The target is a DUF1027 domain-containing protein from the Terrabacteria group.

Target sequence: MIIETEVGSFEIVKNYRDAFDITKFVERYVDVAFDRYTYIVGDMASDILRLRGFSQDPKGVNGYKKIPDYINESCNHNCPFYVLKRIKKEQVKV

Starting minibinder sequence: MSLREAVKELVKAKGGSEREKRAFLMEILDIVNNVLYTYEDYLYLMKSKSSGKEKEKYEKQIEAVQEFMRNFHDMIMNI

Here is the predicted structure of the unmutated complex.
Amino acid sequence: MIIETEVGSFEIVKNYRDAFDITKFVERYVDVAFDRYTYIVGDMASDILRLRGFSQDPKGVNGYKKIPDYINESCNHNCPFYVLKRIKKEQVKV
Amino acid sequence: MSLREAVKELVKAKGGSEREKRAFLMEILDIVNNVLYTYEDYLYLMKSKSSGKEKEKYEKQIEAVQEFMRNFHDMIMNI
Repeated sequence: MIIETEVGSFEIVKNYRDAFDITKFVERYVDVAFDRYTYIVGDMASDILRLRGFSQDPKGVNGYKKIPDYINESCNHNCPFYVLKRIKKEQVKV
Repeated sequence: MSLREAVKELVKAKGGSEREKRAFLMEILDIVNNVLYTYEDYLYLMKSKSSGKEKEKYEKQIEAVQEFMRNFHDMIMNI
């Protein structure tokens, strides 16, 4: 499923327990923090939305292969979570 | 030592090609942002438990964290 938002276009790769809320996602999105990440993970483990960005490069500090470990560490009690993949279109602006 | 000077010293100590130095700068940005996300999460939690003047205090602190994220990002991109 592909979503269009004011902060970008994304494919919902995972939406465990119907976690995705576009209003809260946009509210918590900070462009300079997330624009360079291909993947964005959101979770509700603390009854607030947390966002984390992950890169398409599997190596490094925030490589996408770390997403399962991040979810396991952050969602100890099967908390709702989602994984978004950014859909690259033409360059919008710089 | 300023934050900018500290980052420059780390990059100098790391060495390598300009591409390798750039990649290291991006790793630094990732680490700092992860710390800031954790603090921002705390501020949003405290805001959710607050009302009135106390809630406004947390809102201003969230704005300050986000402003720091922008300034640090710009610093890294211009080093």

All structures and binding effects described here are computed predictions, not measurements.

## Step 1: S17T

If the binder is given S17T, it will likely bind the target better. Position 17 lies in a binder loop, where neither serine nor threonine keeps up any contact with the target, so the interface does not explain the gain. The variant becomes the incumbent, the best design so far and the basis for the next step.

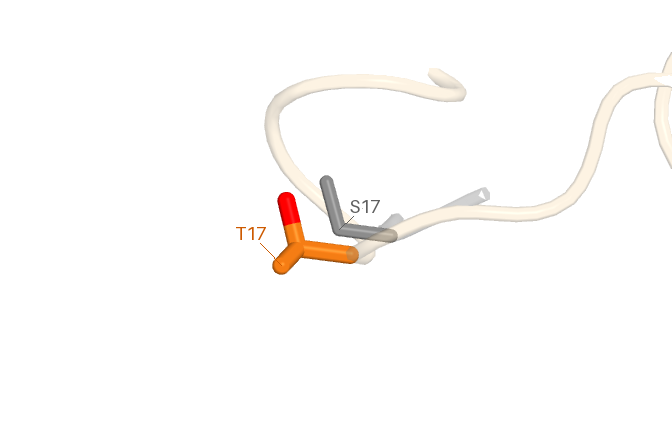
S17T, with the old side chain in gray and the new in orange; target residues, blue in close-ups, are too distant to appear here. Here and below, any dashes link polar atoms that lie close in one sampled model; some don't hold up in repeat predictions, and the text doesn't count them.

## Step 2: Y37I

Carrying Y37I, the binder is predicted to be greatly improved in binding over the incumbent. On binder helix 2, Tyr37 hydrogen-bonds to the backbone of target Ala33 and lies against target Ala33, Phe34 and Arg52. Isoleucine keeps only the nonpolar contacts with Ala33 and Phe34, which suggests that this patch suits a compact hydrophobic side chain better than a large ring with a polar tip. Y37I is carried forward.

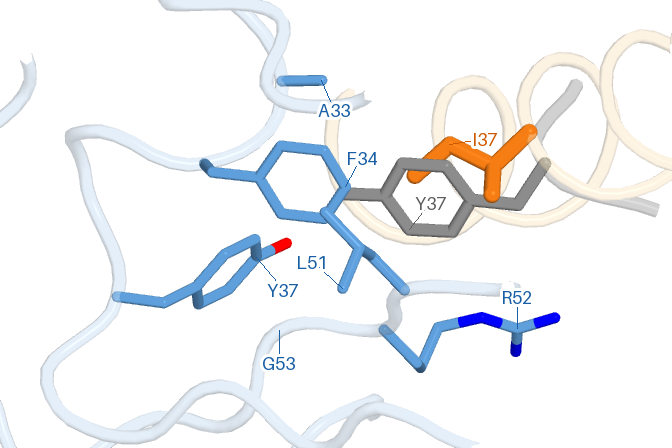
Y37I among target Ala33, Phe34, Tyr37, Leu51, Arg52 and Gly53.

## Step 3: D41E

The D41E variant's affinity is estimated to be far lower than the incumbent's. Asp41, on binder helix 2, forms a salt bridge with target Arg28 and rests against target Arg50. Glutamate stays against Arg50 but loses the bridge. The charge is the same, so the extra methylene probably puts the carboxylate out of position. Asp41 stays.

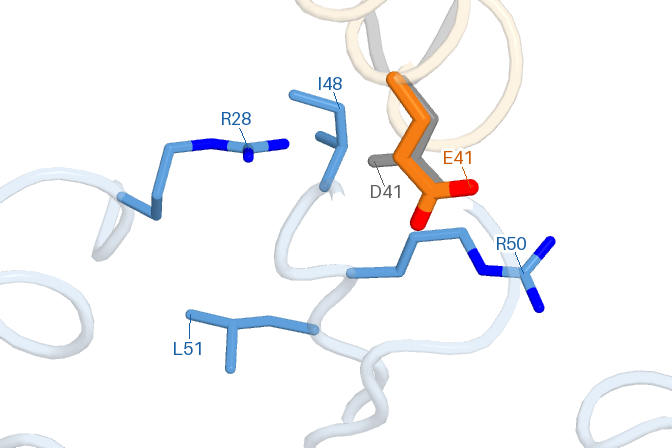
D41E with target Arg28, Ile48, Arg50 and Leu51.

## Step 4: I37M, T38D and D41E

Modelled binding strength for the I37M, T38D and D41E variant seems lower than for the incumbent. On binder helix 2, Met37 keeps target Phe34 but loses Ala33, and Asp38 replaces threonine's hydrogen bond to target Arg52 with salt bridges to Arg50 and Arg52. Binder Glu41 trades target Arg28 for a bridge to Arg50 and a hydrogen bond to Ser46, while binder Asn34 gains contact with target Arg52.

The setback is smaller than with D41E alone, perhaps because the new charge pairs partly compensate. None of the substitutions is kept.

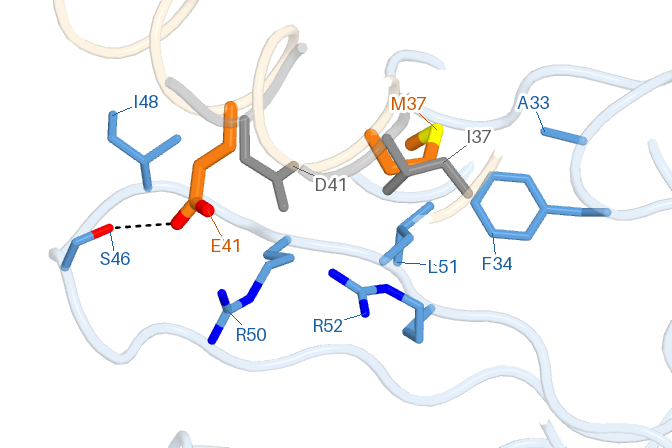
D41E and I37M with target Ala33, Phe34, Ser46, Arg50 and Arg52 among their neighbours.

## Step 5: D30A, N34A and R70K

Given D30A, N34A and R70K, the binder will likely bind much worse. In the incumbent, binder Asp30 forms a salt bridge with target Arg36 and a hydrogen bond with target Tyr37, and binder Asn34 hydrogen-bonds to target Asn62. From helix 3, binder Arg70 pairs with target Asp31 and lies against Val32.

The variant cannot be placed reliably on the target, so its contacts are unknown. Stripping the polar groups from helix 2 is a plausible cause, but the substitutions cannot be judged separately here. All are dropped.

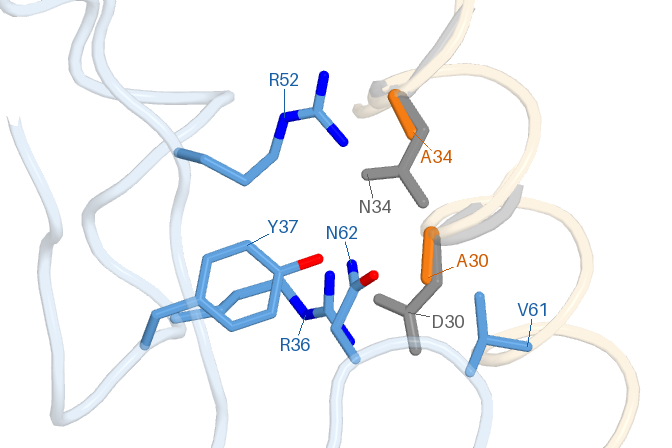
D30A and N34A, laid onto the earlier design's pose, with target Arg36, Tyr37, Arg52, Val61 and Asn62.

## Step 6: Y44N

With Y44N, the binder is predicted to be impaired in binding relative to the incumbent. Both side chains reach from helix 2 to target Arg28. An aromatic ring offers arginine a broad face that a small amide cannot, which may account for the loss. Tyr44 is retained.

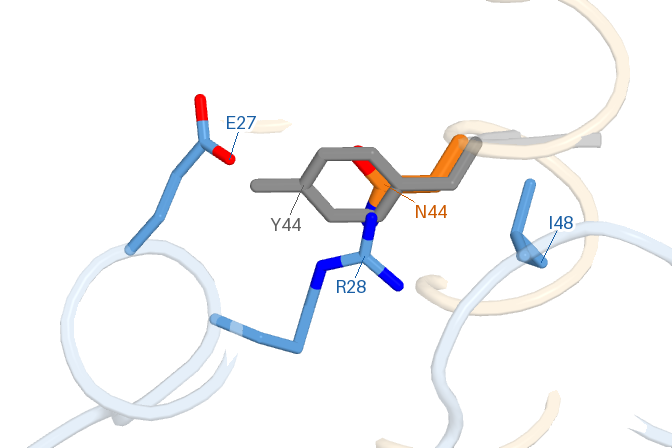
Y44N beside target Glu27, Arg28 and Ile48.

## Step 7: M69F

The M69F variant's estimated affinity is lower than the incumbent's. Met69, on binder helix 3, only grazes target Val30, Val32 and Ala33, whereas phenylalanine presses against Val32 and Ala33. The closer contact brings no benefit, possibly because a rigid ring disturbs how the helices sit on the target. The substitution is rejected.

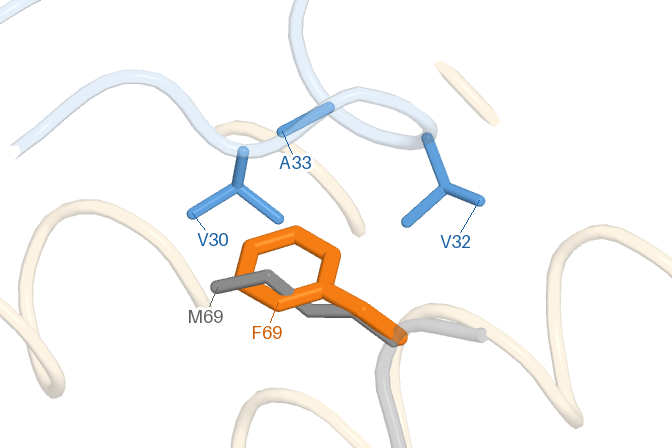
M69F facing target Val30, Val32 and Ala33.

## Step 8: D41V

Predicted binding for the D41V variant is far weaker than for the incumbent. No dependable bound arrangement emerges, so there are no new contacts to read. Valine cannot reproduce the salt bridge from binder Asp41 to target Arg28, and a nonpolar group is probably a poor partner for that arginine and nearby Arg50. The aspartate remains.

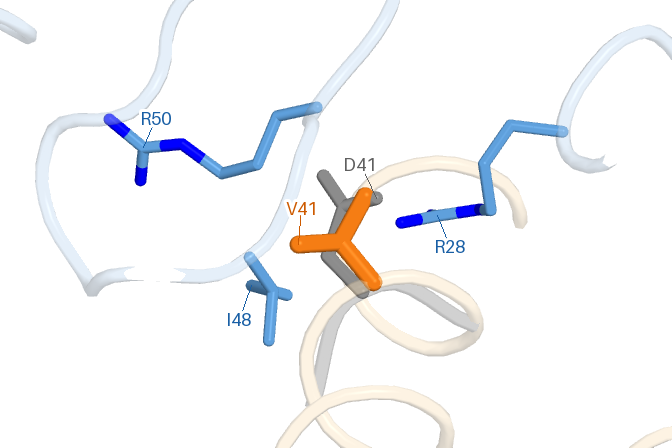
D41V, superimposed on the earlier design's pose, with target Arg28, Ile48 and Arg50.

## Step 9: L45F

If the binder is given L45F, it will likely bind about as well as the incumbent. Leu45, on binder helix 2, skims target Ser46 and Ile48, and phenylalanine settles against Ser46. A ring against a small polar residue presumably buries little useful surface. The incumbent stands.

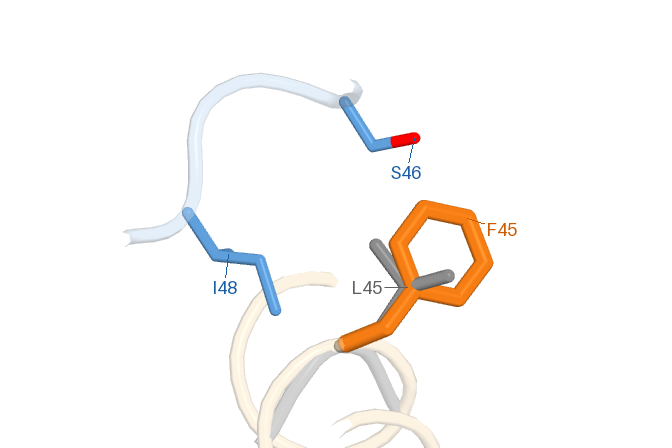
L45F near target Ser46 and Ile48.

## Step 10: M69R

Carrying M69R, the binder is expected to bind less well than the incumbent. Arginine turns methionine's glancing contact into packing against target Val32 and Ala33. Meanwhile, binder Ile37 loses target Ala33, and binder Thr38 loses its hydrogen bond to target Arg52. As with phenylalanine, extra bulk here may unsettle the fit, so Met69 stays.

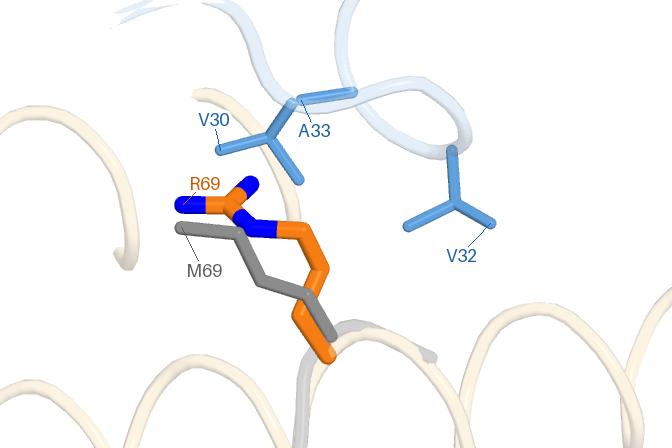
M69R with target Val30, Val32 and Ala33.

## Step 11: L45V

The L45V variant's affinity is estimated to be close to the incumbent's. Valine rests on target Ile48, which leucine only brushes. With a larger and a smaller side chain both making little difference, binder position 45 looks like a tolerant edge of the interface. Leucine is kept.

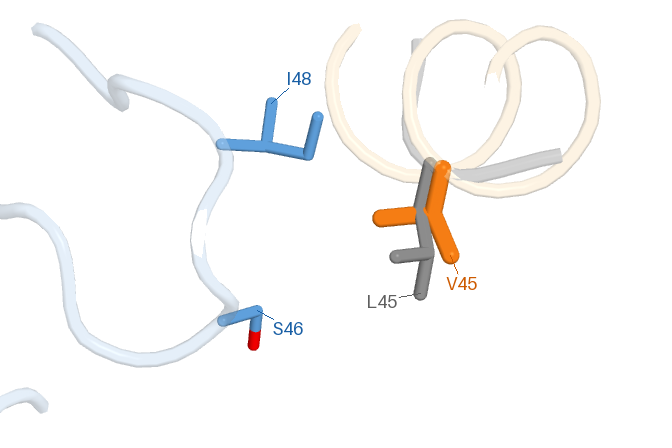
L45V beside target Ser46 and Ile48.

## Step 12: I31F, Q66F and M77E

Computed binding strength for the I31F, Q66F and M77E variant seems far lower than for the incumbent. Binder Ile31 and Met77 lightly touch target Val61 and Arg36 respectively, and their replacements make no lasting contact. Phe66, on binder helix 3, lies against target Val30 as glutamine does. These small changes neither explain so large a loss nor single out a culprit, and the set is discarded.

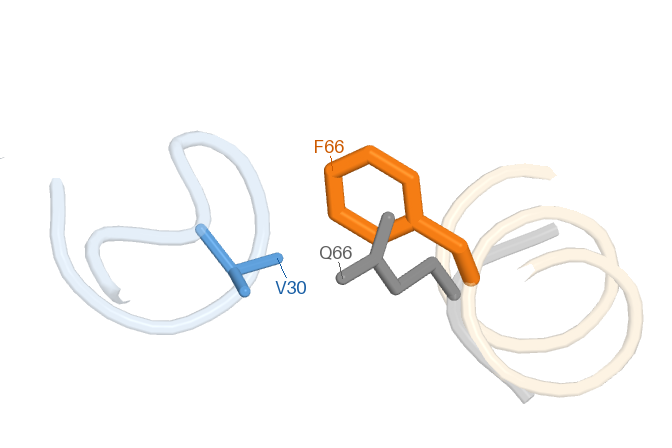
Q66F next to target Val30.

## Step 13: S48R

Given S48R, the binder will likely bind much as before. Ser48, on binder helix 2, is just within reach of target Ile48, and arginine only grazes target Asp47 and Ile48. No salt bridge forms despite the nearby acid, consistent with a peripheral position. S48R is not adopted.

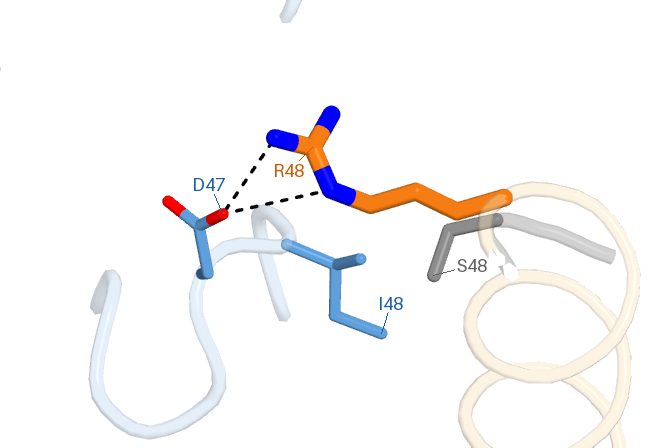
S48R near target Asp47 and Ile48.

## Step 14: D41N

With D41N, the binder is predicted to be severely impaired in binding relative to the incumbent, and its placement on the target is uncertain. Asparagine has nearly the shape of aspartate but lacks the charge that pairs with target Arg28. Taken with D41E and D41V, this suggests that binder position 41 needs both a negative charge and a short reach. Asp41 is retained.

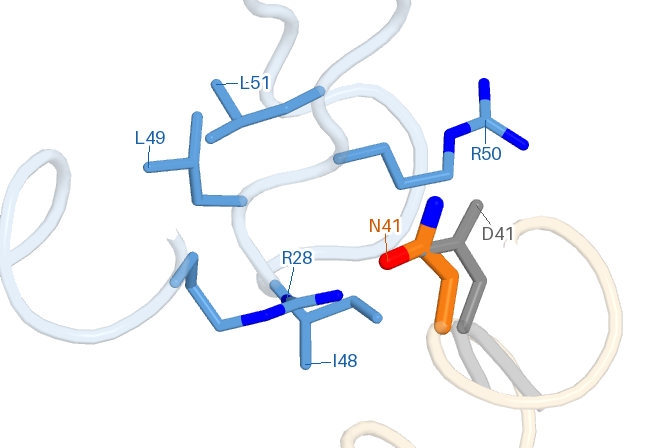
D41N, laid onto the earlier design's pose, with target Arg28, Ile48, Leu49, Arg50 and Leu51.

## Step 15: T38A

The T38A variant's estimated affinity is about that of the incumbent. Alanine gives up the hydrogen bond from binder Thr38 to target Arg52 and makes no stable contact in its place. That bond appears to be worth little, perhaps because water serves the arginine equally well. The incumbent is unchanged.

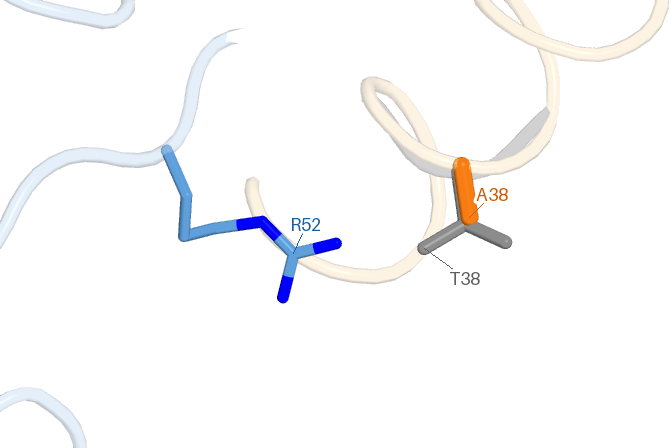
T38A with target Arg52.

## Step 16: D30N

Modelled binding for the D30N variant appears far weaker than for the incumbent. Binder Asn30 keeps the hydrogen bond to target Tyr37 and adds one to Asn62, but loses the salt bridge to target Arg36 and the packing against Tyr37 and Val61. Binder Asn34 also loses its bond to target Asn62, while binder Met69 gains contact with target Val30.

Because the shape hardly changes, the charge of binder Asp30 probably anchors this polar cluster. The aspartate stays.

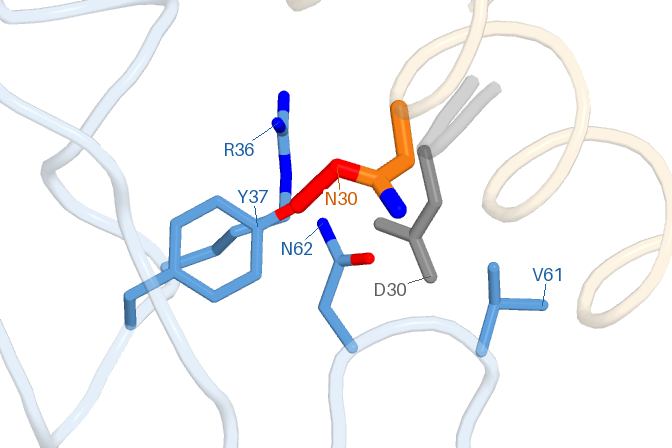
D30N among target Arg36, Tyr37, Val61 and Asn62.

## Step 17: N34R, Q66F and M69G

If the binder is given N34R, Q66F and M69G, it will likely bind far worse. The original residues hydrogen-bond to target Asn62, lie against Val30 and skim the Val32 region, respectively. The variant yields no trustworthy complex to compare. Arginine may be repelled by target Arg52, and glycine may loosen binder helix 3. Q66F also appears in step 12 but is never tested alone, so blame remains unassigned. Nothing is carried forward.

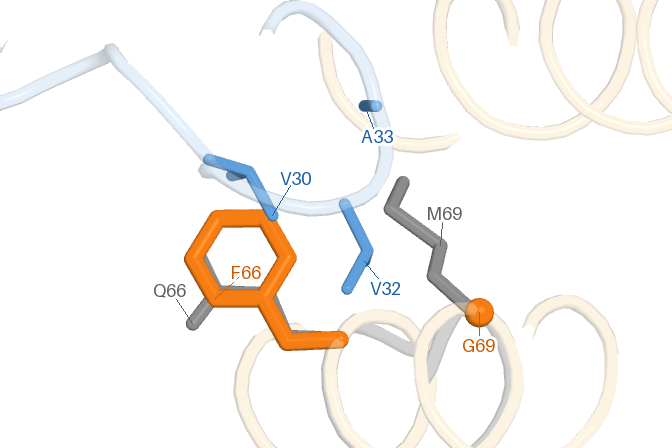
Q66F and M69G, superimposed on the earlier design's pose, with target Val30, Val32 and Ala33.

## Step 18: N34D, E67Q and H73K

Carrying N34D, E67Q and H73K, the binder is predicted to bind less well than the incumbent. Binder Asp34 keeps the hydrogen bond to target Asn62 and adds a salt bridge to Arg52. On binder helix 3, position 67 has no regular target contact either way, Lys73 meets target Val32 as histidine does, and Met69 now rests there too.

However, binder Arg70 loses its salt bridge to target Asp31. That loss may outweigh the gains, though it cannot be traced to one substitution. The incumbent holds.

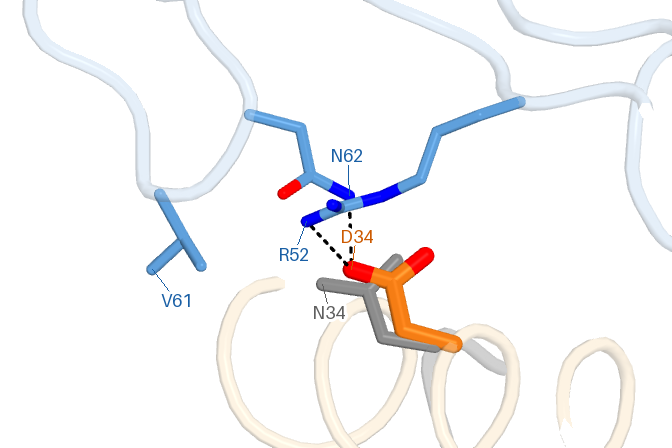
N34D with target Arg52, Val61 and Asn62.

## Step 19: I31L, I37V and Y44F

The affinity of the I31L, I37V and Y44F variant is estimated to be higher than the incumbent's. On binder helix 2, Leu31 sits against target Val61, which isoleucine only brushes. Binder Val37 keeps target Phe34 but releases Ala33, and binder Phe44 stays against target Arg28 without the hydroxyl.

Elsewhere, binder Asn33 now touches target Ala33 and hydrogen-bonds to its backbone, and binder Glu40 forms a salt bridge with target Arg28. The helix may be seating more closely, but the credit belongs to the set as a whole, which is kept.

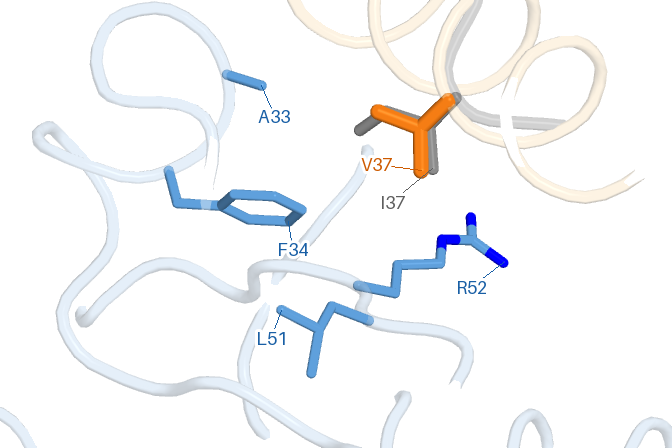
I37V with target Ala33, Phe34, Leu51 and Arg52.

## The resulting design

The best design is the step 19 variant, which differs from the start by S17T, I31L, Y37V and Y44F. It is predicted to bind far better than the starting design, and its interface is modelled with confidence.

Final sequence: MSLREAVKELVKAKGGTEREKRAFLMEILDLVNNVLVTYEDYLFLMKSKSSGKEKEKYEKQIEAVQEFMRNFHDMIMNI

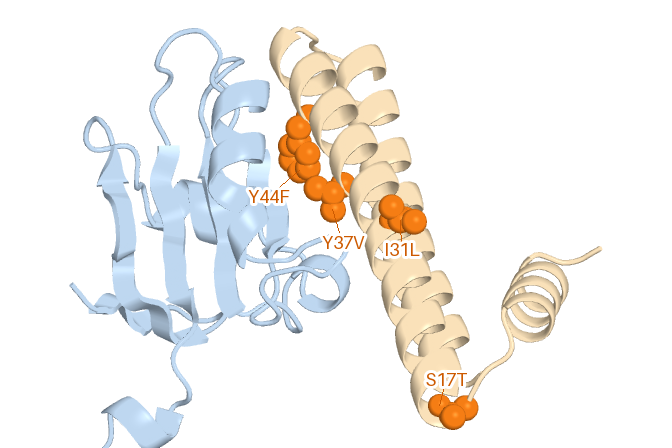
The final complex, with the target in pale blue, the binder in pale orange and the side chains that differ from the start as orange spheres.

## What this target wants

The predictions most clearly favor aspartates at positions 30 and 41 of binder helix 2, paired with target Arg36 and Arg28 respectively. Between them, they favor a compact hydrophobic residue, isoleucine or valine, at position 37 against target Phe34. An aromatic ring at binder position 44 appears to suit target Arg28.

The favored design also sets binder Leu31 against target Val61, Asn33 against Ala33, Asn34 against Asn62 and Glu40 against Arg28. From helix 3, binder Gln66, Arg70 and His73 meet target Val30, Asp31 and Val32. None of these supporting positions is tested alone. Binder Thr17 is favored for reasons the contacts do not reveal, while positions 38, 45 and 48 tolerate the single substitutions tried.

The predictions argue against neutralizing either aspartate, lengthening Asp41, using tyrosine at binder position 37, swapping the ring at 44 for a small amide, or adding bulk at 69. They also give little reason to trade the salt bridges with target Arg28, Asp31 and Arg36 for new ones with Arg50 or Arg52.